Student: Which surface of the target does this nanobody cover? The target is a DUF116 domain-containing protein from the TACK group: MPYRFNFDLSAVPRQFFEEILRASYERGIHKRMANKAMYLVRMFKLDELTGLDLQNAITVVEDMLEICIMSEMGRRKFGNAKRKALFLPHCSRKYMDSRCKAIFDESIPSYLCQKCSSDCLIRRAIEIAEERGYDVYVVPGGSCIPKILERGGYDAVVGVACGMELKLASKFLSNIPAQGIPLVKNGCSLTRFDLDSLKRALI

The starting binder is: QVQLQESGGGLVEAGGSLRLSCLGSGLISSFRLVGWFRQAPGKEREFVASIDLRNGKLNYADSVKGRFTISRDNAKNTVYLQMSSLKPEDTAVYYCAGFGHPTPYVWGQGTQVTVSS

Backbone model:
Amino acid sequence: MPYRFNFDLSAVPRQFFEEILRASYERGIHKRMANKAMYLVRMFKLDELTGLDLQNAITVVEDMLEICIMSEMGRRKFGNAKRKALFLPHCSRKYMDSRCKAIFDESIPSYLCQKCSSDCLIRRAIEIAEERGYDVYVVPGGSCIPKILERGGYDAVVGVACGMELKLASKFLSNIPAQGIPLVKNGCSLTRFDLDSLKRALI
Amino acid sequence: QVQLQESGGGLVEAGGSLRLSCLGSGLISSFRLVGWFRQAPGKEREFVASIDLRNGKLNYADSVKGRFTISRDNAKNTVYLQMSSLKPEDTAVYYCAGFGHPTPYVWGQGTQVTVSS
């Protein structure tokens, strides 16, 4: 269920993510989501930055805020997790052609990263996650995630996907502590996410 | 879990050759992939070459294509990196890594290669 429009928030100031996190702790935030989202869109000029109309920009920010709220609740339950999984979208790879040396292993399924580019977002995410004891799956689509979770016996999950997909997925993952990192640039390739937000989530 | 140990590093003149070895404490074929990486002082670890142990497919970094060859010897439970036409820019600590899912990378301790001009 991706958005019916593309956006690129890659140039958004660092402070935007700090403000989303701060807002997720505000008392009564569930009653003020649209107003807070509009404030953040205005403060960071997100409609101008992305070229989205105001309503679509507000929708994206509301989804990011909702995912942040859900993620902070899930994060509080991570402390005793022994088996932790990270799900990354393959479309965040630096290259989607043969310049990426990753191989797809259908039996898992997952792309196996060979760490071939130093500035690849997928490589950086994998390196952080491995250091922190996560099993990492680089998936071709979200449809394989439920089967992986059924087999894997995971106590905690972190997922990177568009905010709309994360909201939908959260309705189906009721029994596993979960955190979501929404894409800041969506589309079919060269998608992006905020690495600092991921680093914070991987506890 | 299988541990990896590199050997074969040393000092060599530019234009020379070395063969690095990566020996496993158990069956190295338990990994899906084995790769060589290197790290020069002050730089990030970079990919050099890999072999897919399921199908034999090889991959090389552009900077070493035509000069380096990765291979394996199942009888000796060893993966090799044959380096030729060495340049001072190849000076680094070379690491062997084994990986596959779900197991994260298993790294050796590294072996120093120094190429003098």

Tutor: It covers strands and loops around target L112, Q114 and K115, plus part of a helix bearing E130. Numbering is sequential along each chain, with no antibody scheme. All structures and binding outcomes here are computed, not measured.

Student: Would R to G at binder position 32 make binding worse or better?

Tutor: Far worse, by prediction. In CDR1, R32 forms a salt bridge with target D105 and rests against L112. Glycine has no side chain for either job, and no reliable binding arrangement emerges.

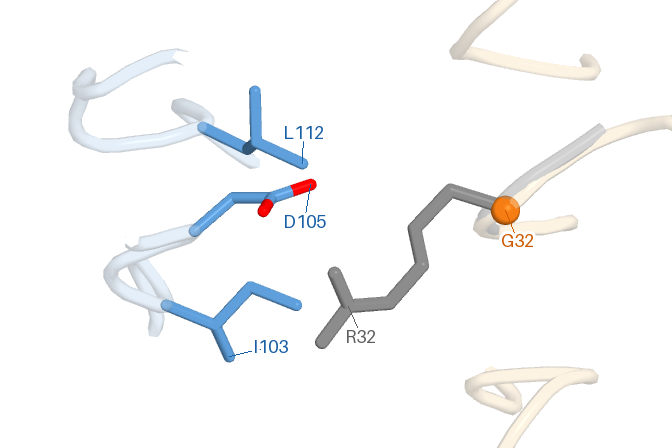
R to G at position 32, with the old side chain gray, the new residue orange, and target I103, D105 and L112 blue. Here and below, any dashes link polar atoms that lie close in one sampled model; the text goes by what most predictions agree on, which may be fewer bonds.

Student: Does that swap help or hurt alongside P to D at 102 and Y to I at 105?

Tutor: It hurts predicted binding badly. In CDR3, P102 touches target D135, while Y105 hydrogen-bonds to the C113 backbone and lies against K115. Aspartate might repel D135, but the glycine swap is damaging even alone.

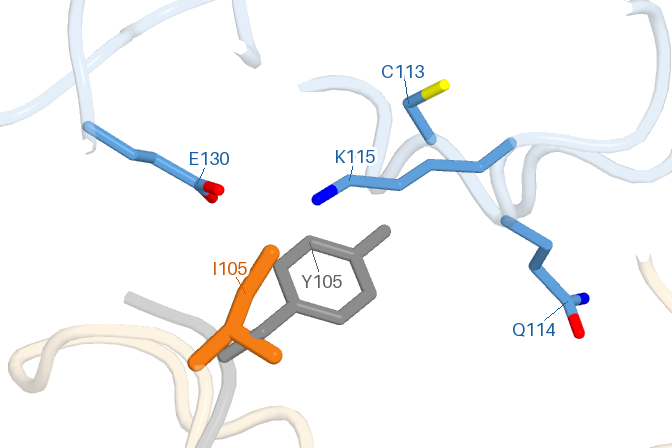
Y to I at position 105, near target C113, K115 and E130.

Student: Does affinity improve with R to F at 32, S to L at 50 and Y to R at 105?

Tutor: No, predicted affinity drops sharply. Leucine cannot replace the hydrogen bond from binder S50 to target Q114, and arginine could repel target K115. The variant's placement is uncertain, so these are inferences.

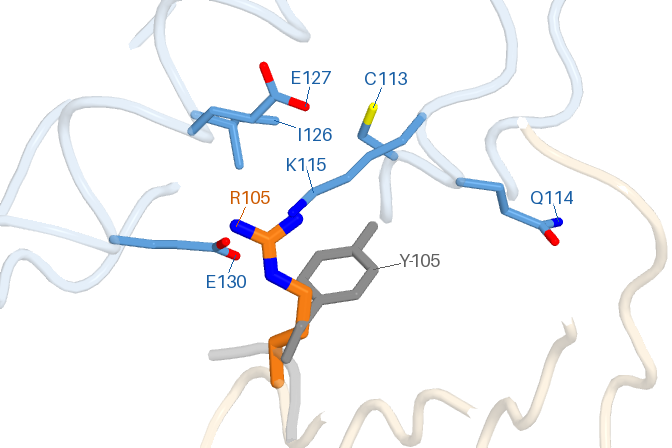
Y to R at position 105, near target K115, E127 and E130.

Student: Is binding better or worse with R to E at 32, L to T at 33 and R to V at 54?

Tutor: Much worse, as modelled. Both arginines pair with target D105, and binder L33 touches target I103 and Q114. Removing both positive charges and adding a negative one probably suits D105 poorly.

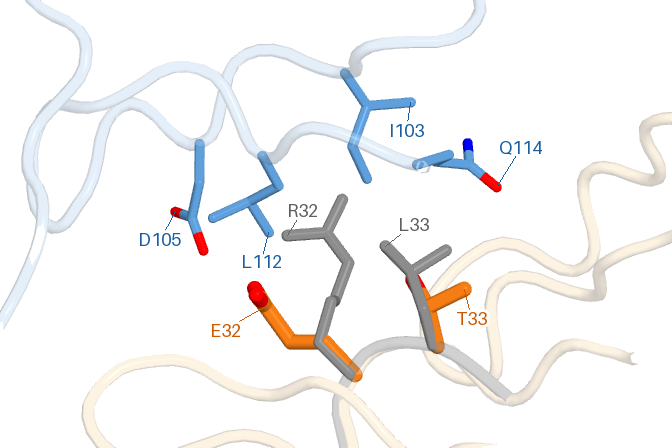
R to E at position 32 and L to T at 33, near target I103, D105 and L112.

Student: How do you rate N to P at 59, P to Y at 104 and Y to F at 105?

Tutor: They are predicted to hurt greatly. Binder N59 sits against target K101, and binder P104 against E130. Adding one proline and removing another may disturb the backbone, though no swap is isolated.

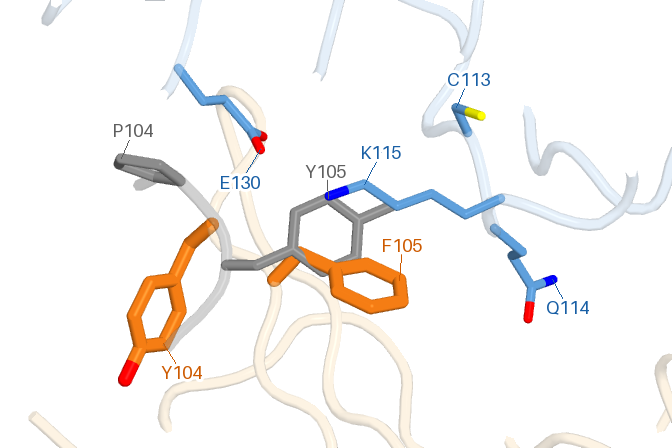
Y to F at position 105 and P to Y at 104, near target K115 and E130.

Student: Do L to I at 33, N to T at 59 and Y to F at 105 improve affinity?

Tutor: No, computed affinity falls steeply. Phenylalanine lacks the hydroxyl that presumably bonds to the target's C113 backbone, but the other swaps could also upset packing at target I103 and K101.

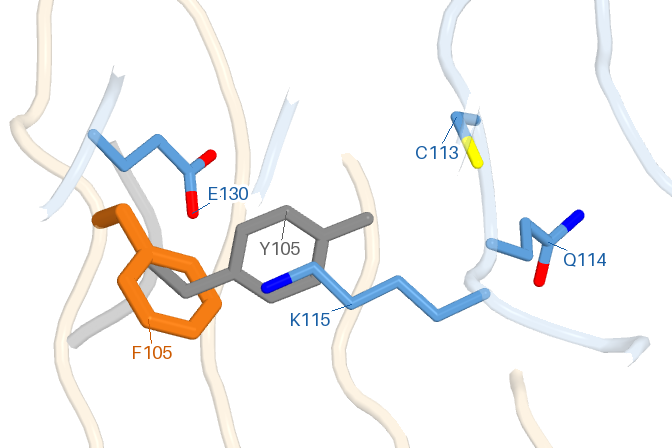
Y to F at position 105, near target C113 and K115.

Student: Would Y to D at 105 alone be worse or better?

Tutor: Far worse in the prediction. Aspartate probably cannot reproduce tyrosine's contacts with target C113 and K115, and its charge may be unwelcome near target E130.

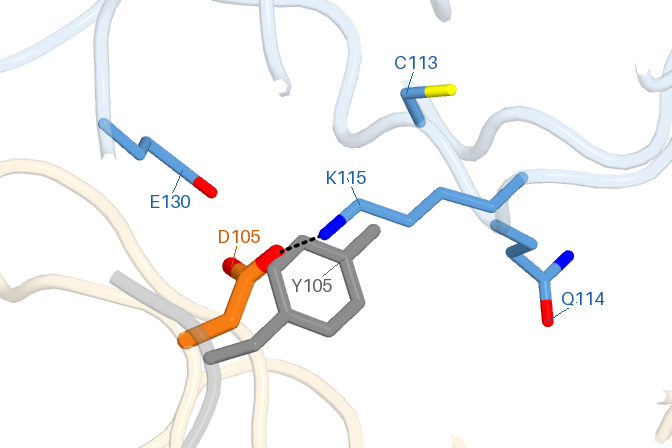
Y to D at position 105, near target C113, K115 and E130.

Student: Rate S to G at 50, P to T at 104 and Y to V at 105: helpful, harmful or neutral?

Tutor: Very harmful to modelled binding. The side chains that hydrogen-bond to target Q114 and C113 both disappear, which may explain why no dependable complex appears.

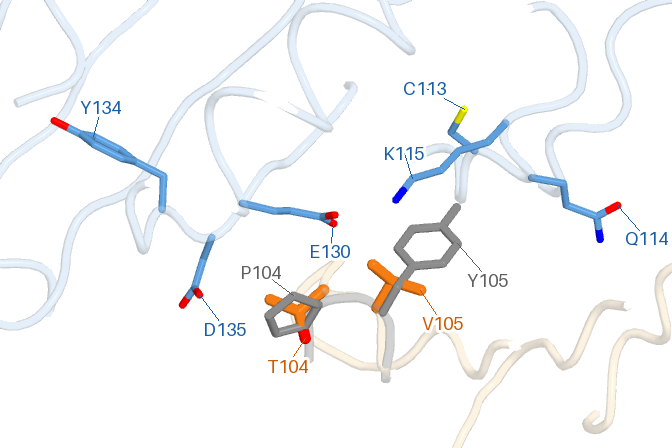
Y to V at position 105 and P to T at 104, near target C113, K115 and E130.

Student: Tell me whether S to R at 50, H to V at 101 and P to L at 102 improve affinity.

Tutor: No, expected affinity plunges. Binder H101 nestles among target I108, L112 and Y137 and bonds to the V136 backbone. Valine may fill that space poorly, or arginine may crowd target Q114. The starting sequence remains the working design.

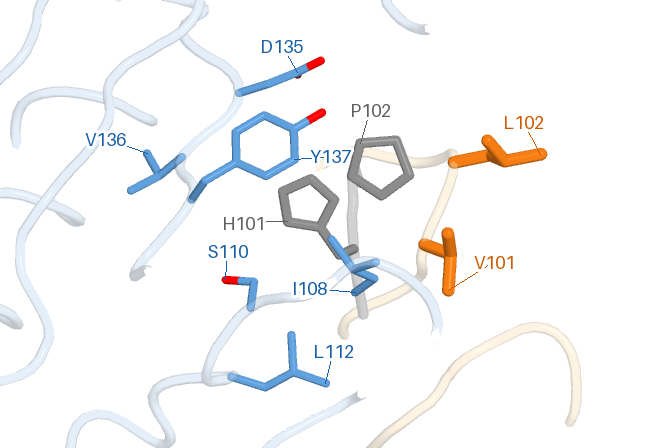
H to V at position 101 and P to L at 102, near target I108, L112 and Y137.

Student: Would G to S at 100, H to I at 101 and T to R at 103 make binding worse or better?

Tutor: Better, by prediction, and this becomes the working design. I101 gives up the bond to target V136 but keeps I108, L112 and Y137 and adds S110, while binder P102 gains target Y137. A nonpolar side chain plausibly suits this largely hydrophobic patch. Positions 100 and 103 make no lasting contact before or after, yet could contribute by shaping CDR3.

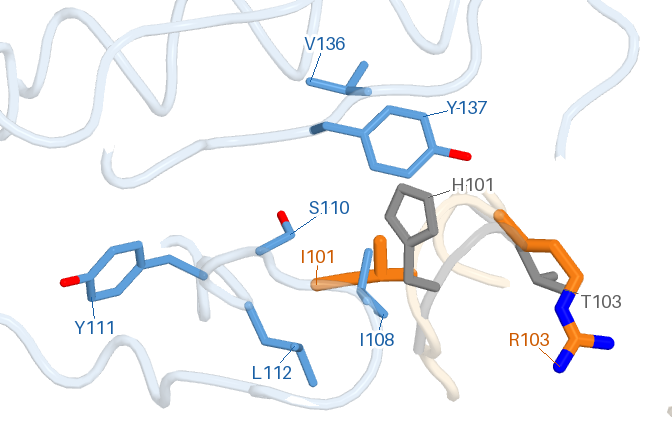
H to I at position 101 and T to R at 103, with target I108, S110, L112 and Y137.

Student: Do D to S at 52, F to Y at 99 and P to G at 102 help or hurt?

Tutor: They hurt severely, as computed. Binder D52 only grazes target I103, whereas F99 meets target L112 and P102 meets D135 and Y137. Glycine may loosen the loop, and tyrosine may bury an unpartnered hydroxyl.

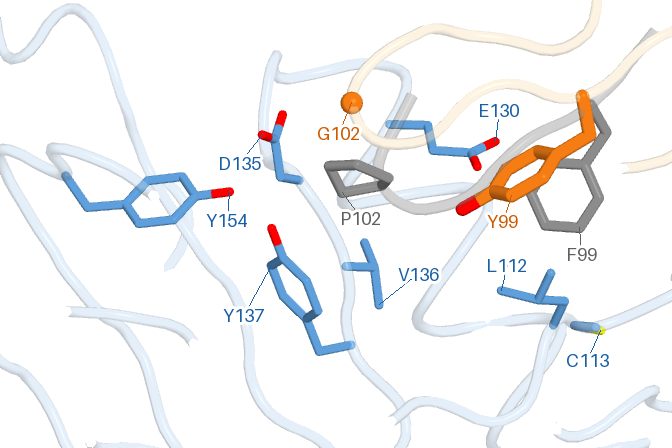
P to G at position 102 and F to Y at 99, near target L112, D135 and Y137.

Student: Does S to L at 50 by itself raise affinity?

Tutor: No, predicted affinity is far lower. This CDR2 serine hydrogen-bonds to target Q114. Leucine cannot, and is probably too bulky there.

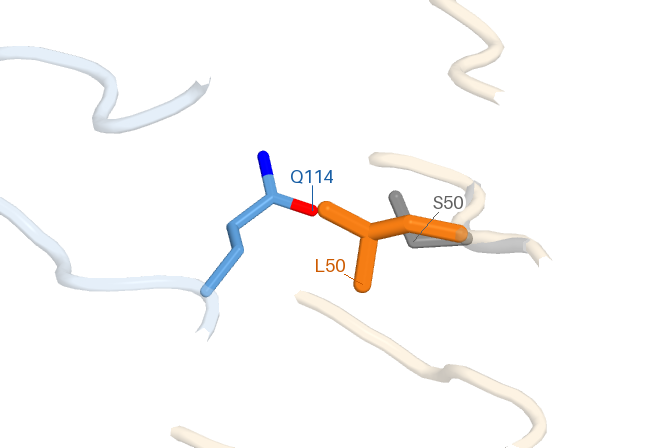
S to L at position 50, near target Q114.

Student: Would L to V at 33 be worse or better?

Tutor: Better, as modelled, so valine joins the working design. Leucine touches target I103, L112 and Q114. Valine keeps only L112, while binder F99 now reaches Q114. The shorter side chain may let its neighbours settle closer, though the contacts alone don't explain the gain.

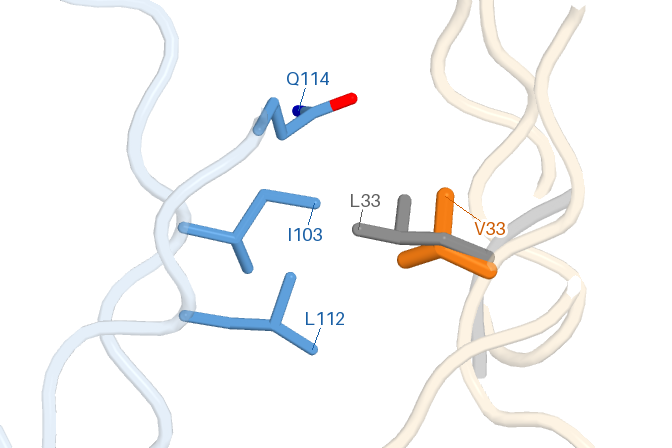
L to V at position 33, near target I103, L112 and Q114.

Student: How do F to W at 99, P to E at 102 and P to Q at 104 rate?

Tutor: They hurt predicted binding heavily. Tryptophan may overfill the space beside target L112 and Q114. The prolines lie against target D135, Y137 and E130, and their rigidity may support the backbone hydrogen bond between binder P102 and target V136.

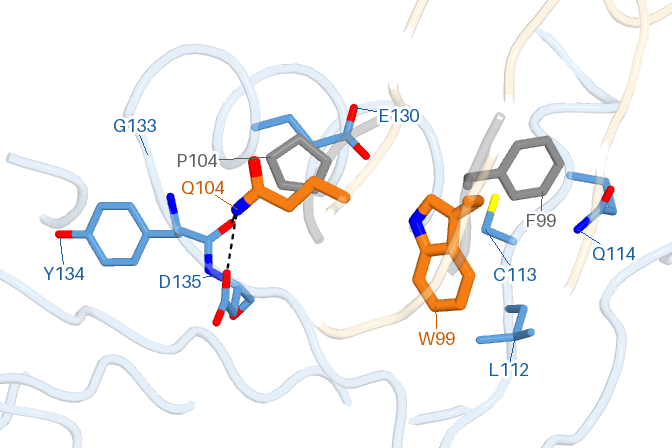
F to W at position 99 and P to Q at 104, near target L112, Q114 and E130.

Student: Do I to L at 28, R to K at 54 and Y to T at 105 improve affinity?

Tutor: Yes, predicted affinity improves, and all three are kept. T105 trades tyrosine's bond to target C113 for hydrogen bonds to K115 and E130, retaining a backbone bond to E130. Binder V33 gains target Q114, and F99 gains K115. Position 28 still has no steady contact, K54 now has none, and both salt bridges to target D105 vanish. Threonine's small, neutral, polar side chain may suit its oppositely charged neighbours, but its contribution is not isolated.

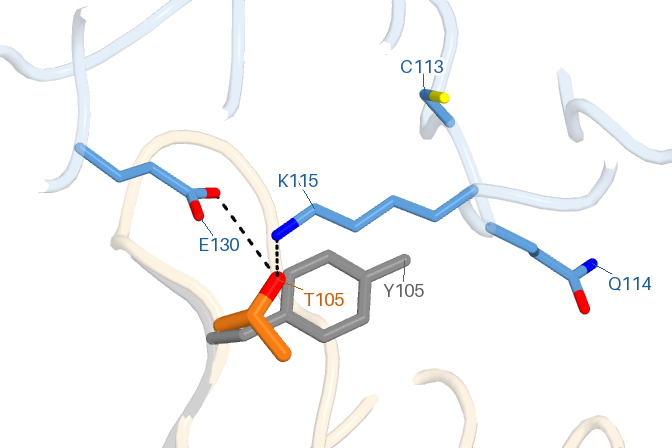
Y to T at position 105, near target C113, K115 and E130.

Student: Which design is best overall?

Tutor: This one, with a confidently modelled interface and far better predicted binding than the start: QVQLQESGGGLVEAGGSLRLSCLGSGLLSSFRVVGWFRQAPGKEREFVASIDLKNGKLNYADSVKGRFTISRDNAKNTVYLQMSSLKPEDTAVYYCAGFSIPRPTVWGQGTQVTVSS

It carries L28, V33, K54, S100, I101, R103 and T105.

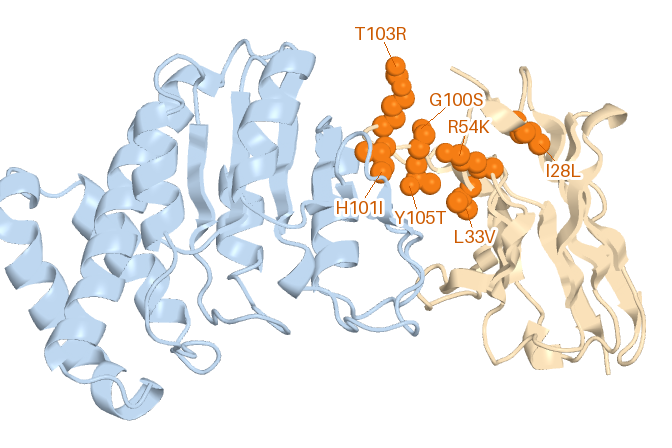
The final complex, with the target pale blue, the binder pale orange and changed side chains as orange spheres.

Student: What does this target want from a binder?

Tutor: The predictions favor nonpolar packing around target L112 and Y137 from binder V33, F99, I101 and P102, with P104 against target E130. They favor small hydroxyl side chains at binder 50, for target Q114, and at 105, for target K115 and E130. Binder R32 is worth keeping, perhaps for its contact with L112, since its salt bridge appears dispensable. They argue against glycine at 32, leucine at 50 and aspartate at 105, and, less directly, against replacing the CDR3 prolines or enlarging F99.